Designing a nanobody against a gammaproteobacterial carrier domain

The site on this carrier domain-containing protein from Gammaproteobacteria poses a problem of mixed chemistry. Hydrophobic side chains lie among acidic and basic ones along a helix and a neighboring loop, so a binder has to cover greasy surface without stranding the charges beside it. All structures and outcomes here are computed estimates, not measurements.

Target sequence: MSDKMTQVRITDFILDRLSAQTHQPKENIDIQLPLANYGVDSIHALSLCAELEEWLNIEIEPTIAWDYPTIAQMAEFLESEVTAASR

Starting nanobody, numbered sequentially rather than by an antibody scheme: QVQLQESGGGLVQAGGSLRLSCAASGRTFSITAMAWFRQTPGKEREFVAAILLSEGYTLYADSVKGRLTISRGNAKNTVSLQMNVLKPDDTAVYYCAADERYGGFDIDYWGQGTQVTVSS

Predicted complex (target, then binder):
Amino acid sequence: MSDKMTQVRITDFILDRLSAQTHQPKENIDIQLPLANYGVDSIHALSLCAELEEWLNIEIEPTIAWDYPTIAQMAEFLESEVTAASR
Amino acid sequence: QVQLQESGGGLVQAGGSLRLSCAASGRTFSITAMAWFRQTPGKEREFVAAILLSEGYTLYADSVKGRLTISRGNAKNTVSLQMNVLKPDDTAVYYCAADERYGGFDIDYWGQGTQVTVSS
């Protein structure tokens, strides 16, 4: 079963990091748009993945930013990985 | 410390509507999300809906999509759950929940619950 609260927590984490990088309020960031629309390059995406790996205590392939390019998609995928790892 | 107070529960006929409210008080500065869970006797609490307080984005359980709507209330750290086209299966105690920034994966705060009963 998916844990929707974990998905919400991951969404908020990514929003916080993107808000800091883009100097935009979290309210102005659309979780349905690609991260690239906000100027996130490969180095920033790898850094984000590394922060997520440390926080969530799971292994994250750095390619997920290409496979799941929006905040919403990335959060949903990562929640499923957290749930799978706890089994 | 954060206290959550639910209101709005009651008895309604199938197809009817109810609006639940929850207000958070106390040291609310770290609260990032609020949610609704529900519980029927003999089962664990199940997720219903959640909202990010600053962003306004929402997530729903598949079983309630299109019928229940979570939204931020008029007051800071207040949320509501608009419940439409209610079914007997929606009968449960509804709990408000609040979560703090990046904490553990357990819910940080729970309300006392409010009973919703849907008669056929």

At the outset, the binder's framework residues Phe37 and Phe47 rest on target Met5. Its CDR2 runs from target Lys4 and Val8 to Ile31, while CDR3 engages target Arg9, Phe13, Asp16 and Trp55. Each variant is built on the incumbent, the best design so far, and compared with it. Swaps always refer to the binder.

Ala50→Gln + Tyr102→Ile ranks worse, and the starting design stays. The variant has no reliable docked model. Tyr102 lies against target Phe13 and Trp55 and hydrogen-bonds to Asp16, a bond isoleucine cannot make. Glutamine may also crowd the spot where Ala50 grazes target Met5 and Val8.

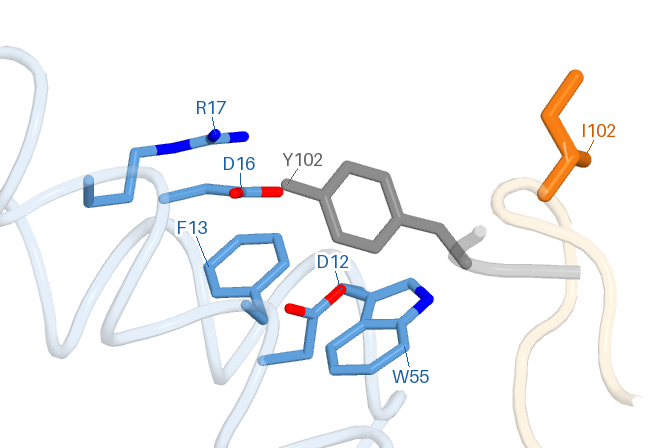
Tyr102→Ile, laid onto the earlier pose near target Phe13, Asp16 and Trp55, with the old side chain gray, the new one orange and target residues blue. The close-ups each come from a single predicted structure, whose polar contacts are dashed; only those that persist from model to model count as bonds in the text.

Asp99→Ile + Gly103→Ser is computed to be favorable and becomes the incumbent. Ile99 still touches target Met5 and Arg9, plausibly suiting the methionine better than a carboxylate does. The salt bridge to Arg9 passes from binder Asp99 to Asp108, so that charge keeps a partner. Ser103 only brushes the arginine, though its share of the gain is unknown.

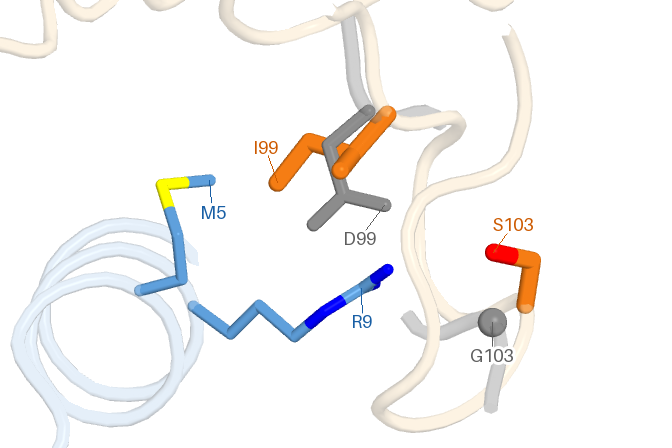
Asp99→Ile + Gly103→Ser beside target Met5 and Arg9.

Ala33→Trp + Phe105→Ile comes out behind in the prediction and is dropped. No dependable pose emerges. In the incumbent, Phe105 contacts target Thr6, Arg9, Trp55 and Leu56, a patch that isoleucine may cover poorly. Tryptophan also adds considerable bulk where Ala33 just reaches target Val8.

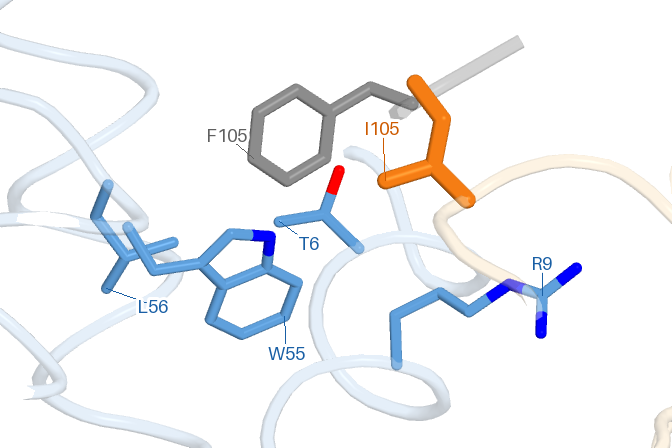
Phe105→Ile with target Thr6, Arg9, Trp55 and Leu56.

Ser103→Tyr + Phe105→Tyr is computed to be unfavorable, leaving the incumbent in place. Tyr103 gains packing on target Phe13 and Trp55, and Tyr105 hydrogen-bonds to the backbone of target Trp55 and Leu56. However, position 105 now packs only against Leu56, and binder Leu52 loses target Asp12. The new contacts apparently fail to repay those lost.

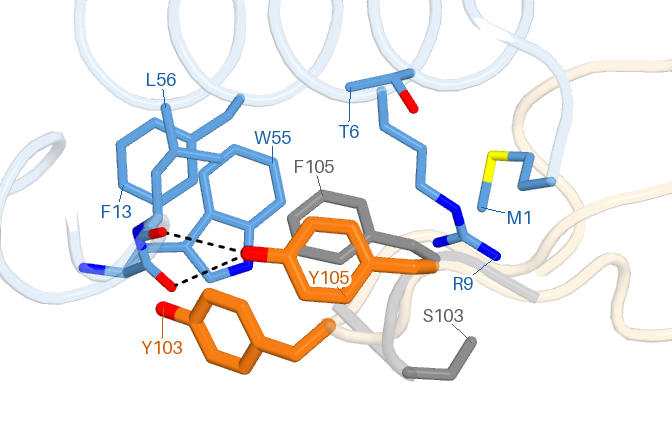
Ser103→Tyr + Phe105→Tyr near target Arg9, Phe13, Trp55 and Leu56.

Ala35→Trp + Tyr57→His + Ser103→Ala is predicted to be severely damaging and is discarded. The model cannot place this binder with confidence. Ala35 already touches target Met5, so tryptophan may not fit, and histidine offers target Ile31 a smaller, more polar ring than Tyr57 does. The three effects cannot be separated.

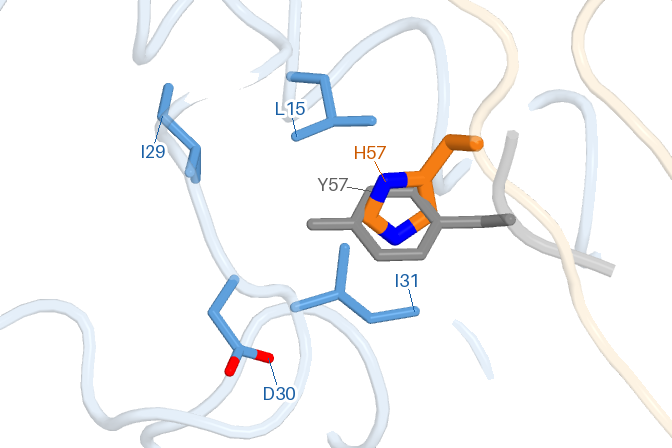
Tyr57→His near target Leu15, Ile29, Asp30 and Ile31.

Leu52→Asp + Ser54→Arg ranks far worse and is not kept. It too lacks a credible pose. Leu52 sits on target Val8, Thr11 and Asp12, while Ser54 skims target Lys26. Each swap would thus bring a charge toward a like charge, a reasonable explanation for the drop.

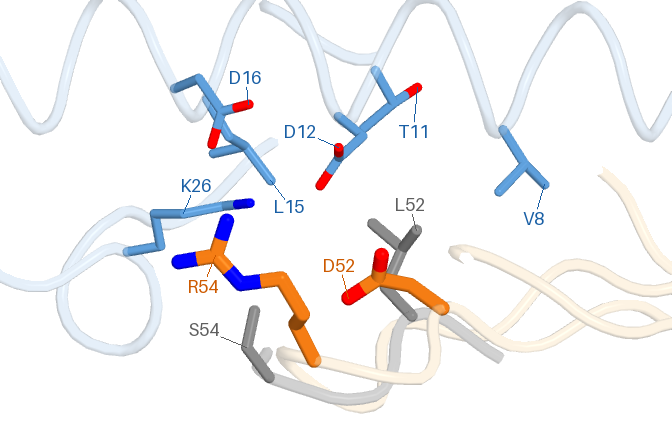
Leu52→Asp + Ser54→Arg near target Val8, Thr11, Asp12 and Lys26.

Ala33→Trp + Arg101→Tyr + Ile107→Thr comes out far ahead in the prediction and takes over as incumbent. The pose shifts. Trp33 covers target Val8 and Thr11 and hydrogen-bonds to Asp12, using both its ring surface and its polar character. Arg101's salt bridge with target Asp16 gives way to Tyr101 packing on Asp12, Phe13 and Asp16, with a backbone hydrogen bond to target Lys26. Thr107 gives up isoleucine's contact with target Met5.

Elsewhere, binder Thr32 gains a hydrogen bond to target Asp12, binder Ser54 meets target Glu27, and binder Leu52 leaves target Val8 and Asp12 for Ile31. No single swap can claim the gain, and Trp33's earlier appearance in a losing variant suggests that its value depends on its companions.

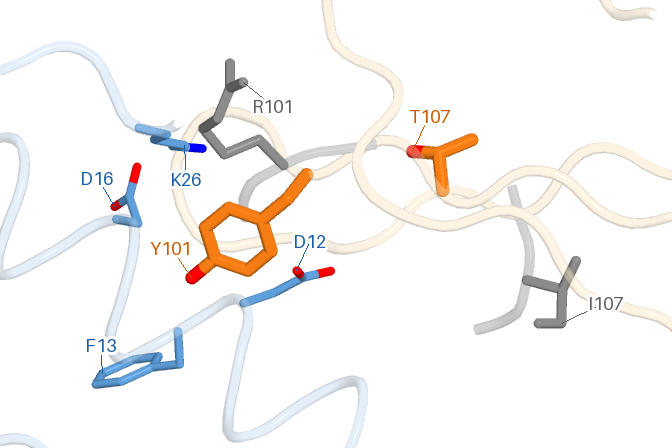
Arg101→Tyr + Ile107→Thr, with the old binder laid onto the new pose, near target Asp12, Phe13, Asp16 and Lys26.

Leu59→Lys alone is computed to be strongly unfavorable, so leucine stays. Leu59 rests against target Lys4 and Gln7, whereas the lysine variant finds no settled pose. Replacing a branched hydrophobe with a positive charge beside target Lys4 probably both loosens packing and adds repulsion.

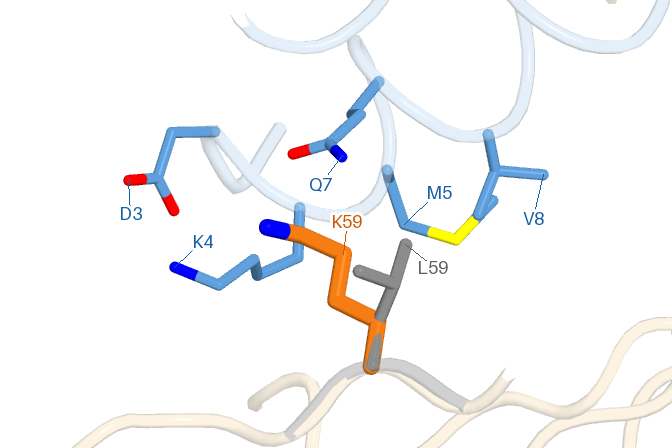
Leu59→Lys, laid onto the earlier pose, near target Lys4, Gln7 and Val8.

Tyr57→Ile + Asp106→Glu falls far behind in the prediction and is set aside. Its docking is uncertain. Tyr57 now spans target Ile31, Gln32 and Ala72, a reach isoleucine probably lacks. Asp106 forms a salt bridge with target Arg9 while lying near target Asp12, so a longer acid could upset that balance.

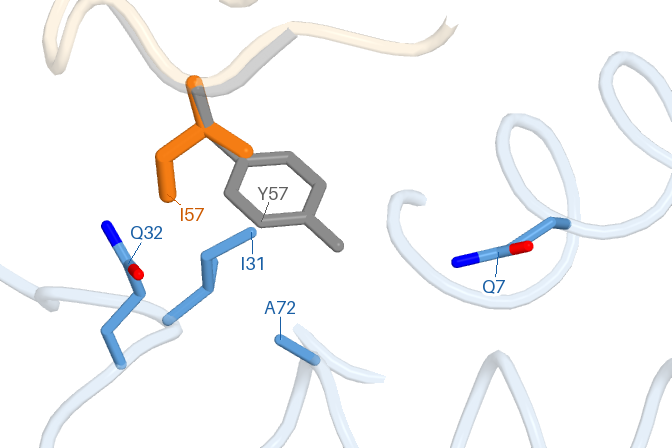
Tyr57→Ile, laid onto the earlier pose, near target Ile31, Gln32 and Ala72.

With Asp106→Gln + Asp108→Gly, the design ranks much worse, and both aspartates stay. Gln106 hydrogen-bonds to target Arg9 and removes the like-charge pairing with target Asp12, but Gly108 makes no lasting contact and both salt bridges to the arginine disappear. Binder Glu55 also loses its hydrogen bond to target Gln32. Neutral hydrogen bonds seem a poor substitute for a countercharge at Arg9.

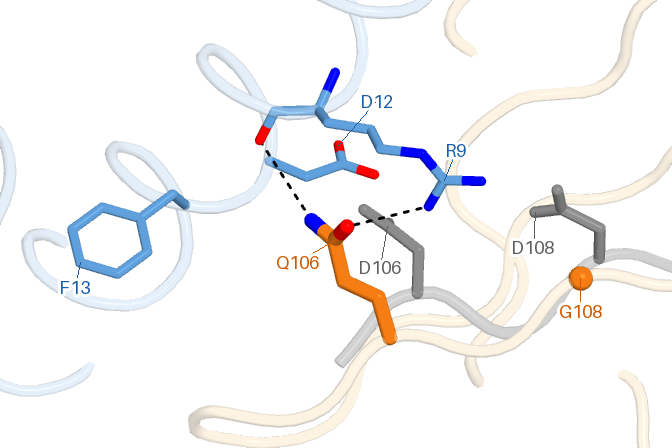
Asp106→Gln + Asp108→Gly near target Arg9, Asp12 and Phe13.

Phe105→Ile, this time alone, is predicted to be advantageous and is carried forward. In the shifted pose neither side chain touches the target consistently, so contacts do not explain the gain. The swap no longer disturbs the packing that Phe105 made in the earlier pose.

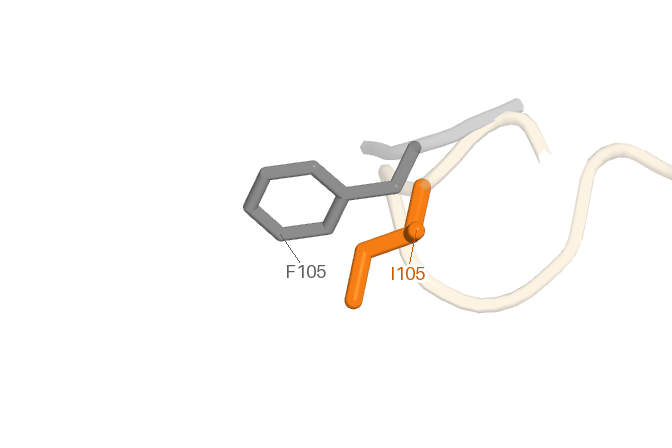
Phe105→Ile, with no target residue close enough to be drawn.

Trp33→Lys + Tyr57→Met + Asp106→Trp is computed to be highly unfavorable and is rejected. No convincing complex forms in the model. Lysine might pair with target Asp12, but cannot reproduce the indole's coverage of Val8 and Thr11. The variant also removes the ring over target Ile31 and one acid facing target Arg9.

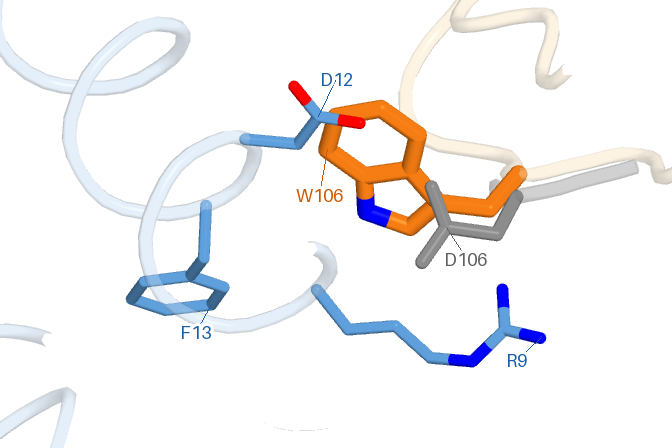
Asp106→Trp, laid onto the earlier pose, near target Arg9, Asp12 and Phe13.

Phe29→Tyr + Trp33→Phe ranks far below the incumbent, which stands. The pose is again unresolved. Phenylalanine is smaller than tryptophan and has no NH to offer target Asp12, which makes it the likelier cause. Binder Phe29 has no regular target contact, but an effect on the shape of CDR1 cannot be excluded.

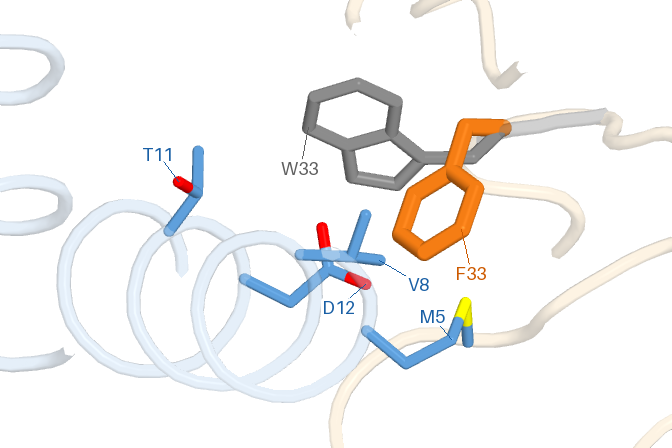
Trp33→Phe, laid onto the earlier pose, near target Val8, Thr11 and Asp12.

Phe29→Tyr + Glu55→Tyr + Asp108→Glu is predicted to be very damaging and goes no further. It yields no trustworthy pose. Binder Glu55 lies along target Asp30 and Ile31 and hydrogen-bonds to Gln32 and the Ile31 backbone, where a rigid ring may fit badly. Lengthening Asp108 could disturb its salt bridge with target Arg9, and the recurring Tyr29 remains a suspect.

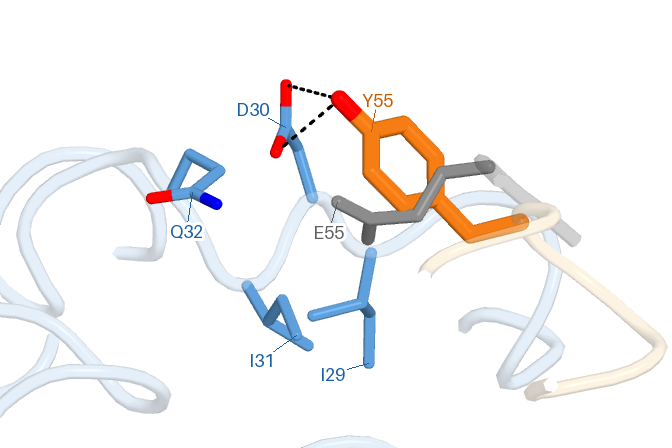
Glu55→Tyr beside target Ile29, Asp30, Ile31 and Gln32.

Ala50→Val + Ile99→Asn comes out far behind in the prediction, and neither swap is retained. The binder's placement becomes unreliable. Asparagine puts a polar amide where Ile99 meets target Met5, and valine adds bulk where Ala50 lightly touches target Val8. Either could unsettle this hydrophobic area.

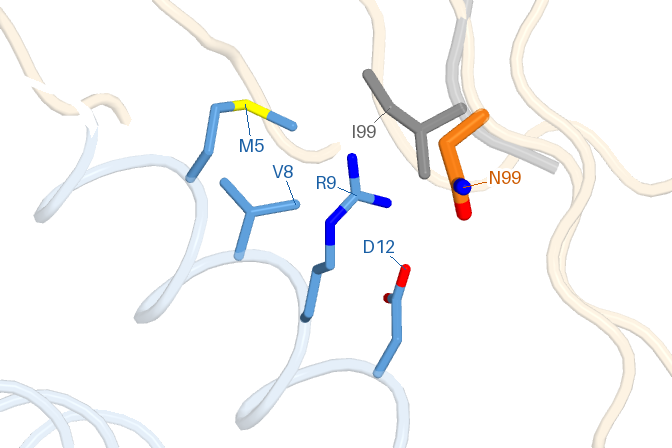
Ile99→Asn, laid onto the earlier pose, near target Met5, Val8 and Arg9.

Glu55→Met + Tyr102→Glu ranks better and is adopted. Met55 gives up glutamate's hydrogen bonds but packs along target Asp30, Ile31 and Gln32, without placing a negative charge beside Asp30. Binder Leu52 also picks up target Leu15. Position 102 has no stable contact before or after, so Met55 is the more plausible source of the gain, though it is not tested alone.

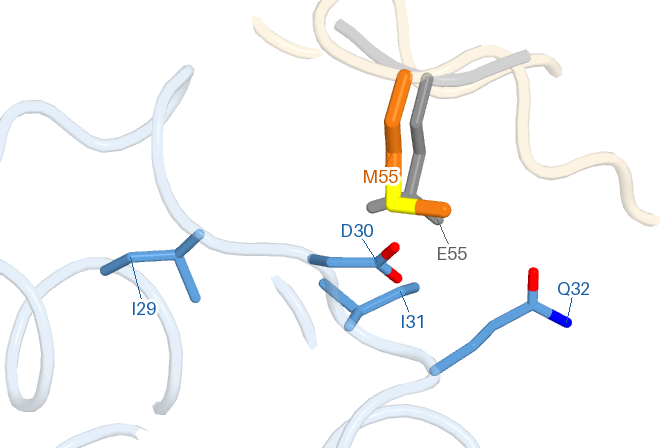
Glu55→Met beside target Ile29, Asp30, Ile31 and Gln32.

This variant is the best overall, ranking far above the start with a confidently predicted interface. It carries Ala33→Trp + Glu55→Met + Asp99→Ile + Arg101→Tyr + Tyr102→Glu + Gly103→Ser + Phe105→Ile + Ile107→Thr.

Final sequence: QVQLQESGGGLVQAGGSLRLSCAASGRTFSITWMAWFRQTPGKEREFVAAILLSMGYTLYADSVKGRLTISRGNAKNTVSLQMNVLKPDDTAVYYCAAIEYESGIDTDYWGQGTQVTVSS

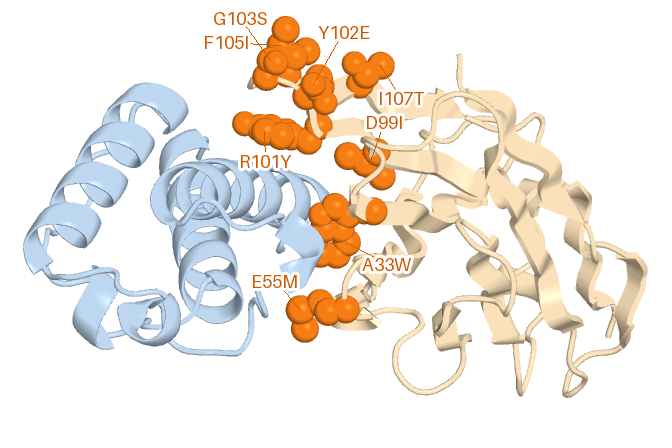
The whole final complex, with the target pale blue, the binder pale orange and side chains that differ from the start as orange spheres.

For this target, the predictions favor hydrophobic cover for Met5, supplied by binder Phe37, Phe47 and Ile99, with Leu59 nearby on target Gln7. Along the helix they favor large aromatics with a polar group: binder Trp33 over target Val8 and Thr11, sharing Asp12 with binder Thr32, and binder Tyr101 across target Asp12, Phe13 and Asp16. Around target Ile31, the preferred arrangement is binder Leu52, a flexible neutral Met55 and an aromatic Tyr57. Target Arg9 appears to need acidic company, with binder Asp108 forming the salt bridge and Asp106 alongside.

The clearest thing to avoid is lysine at binder position 59. On the weaker evidence of combined swaps, the predictions also disfavor an acid at 52, added bulk at 35 or 50, a polar residue at 99, replacing Trp33 or Tyr57, and stripping away the acids that face target Arg9.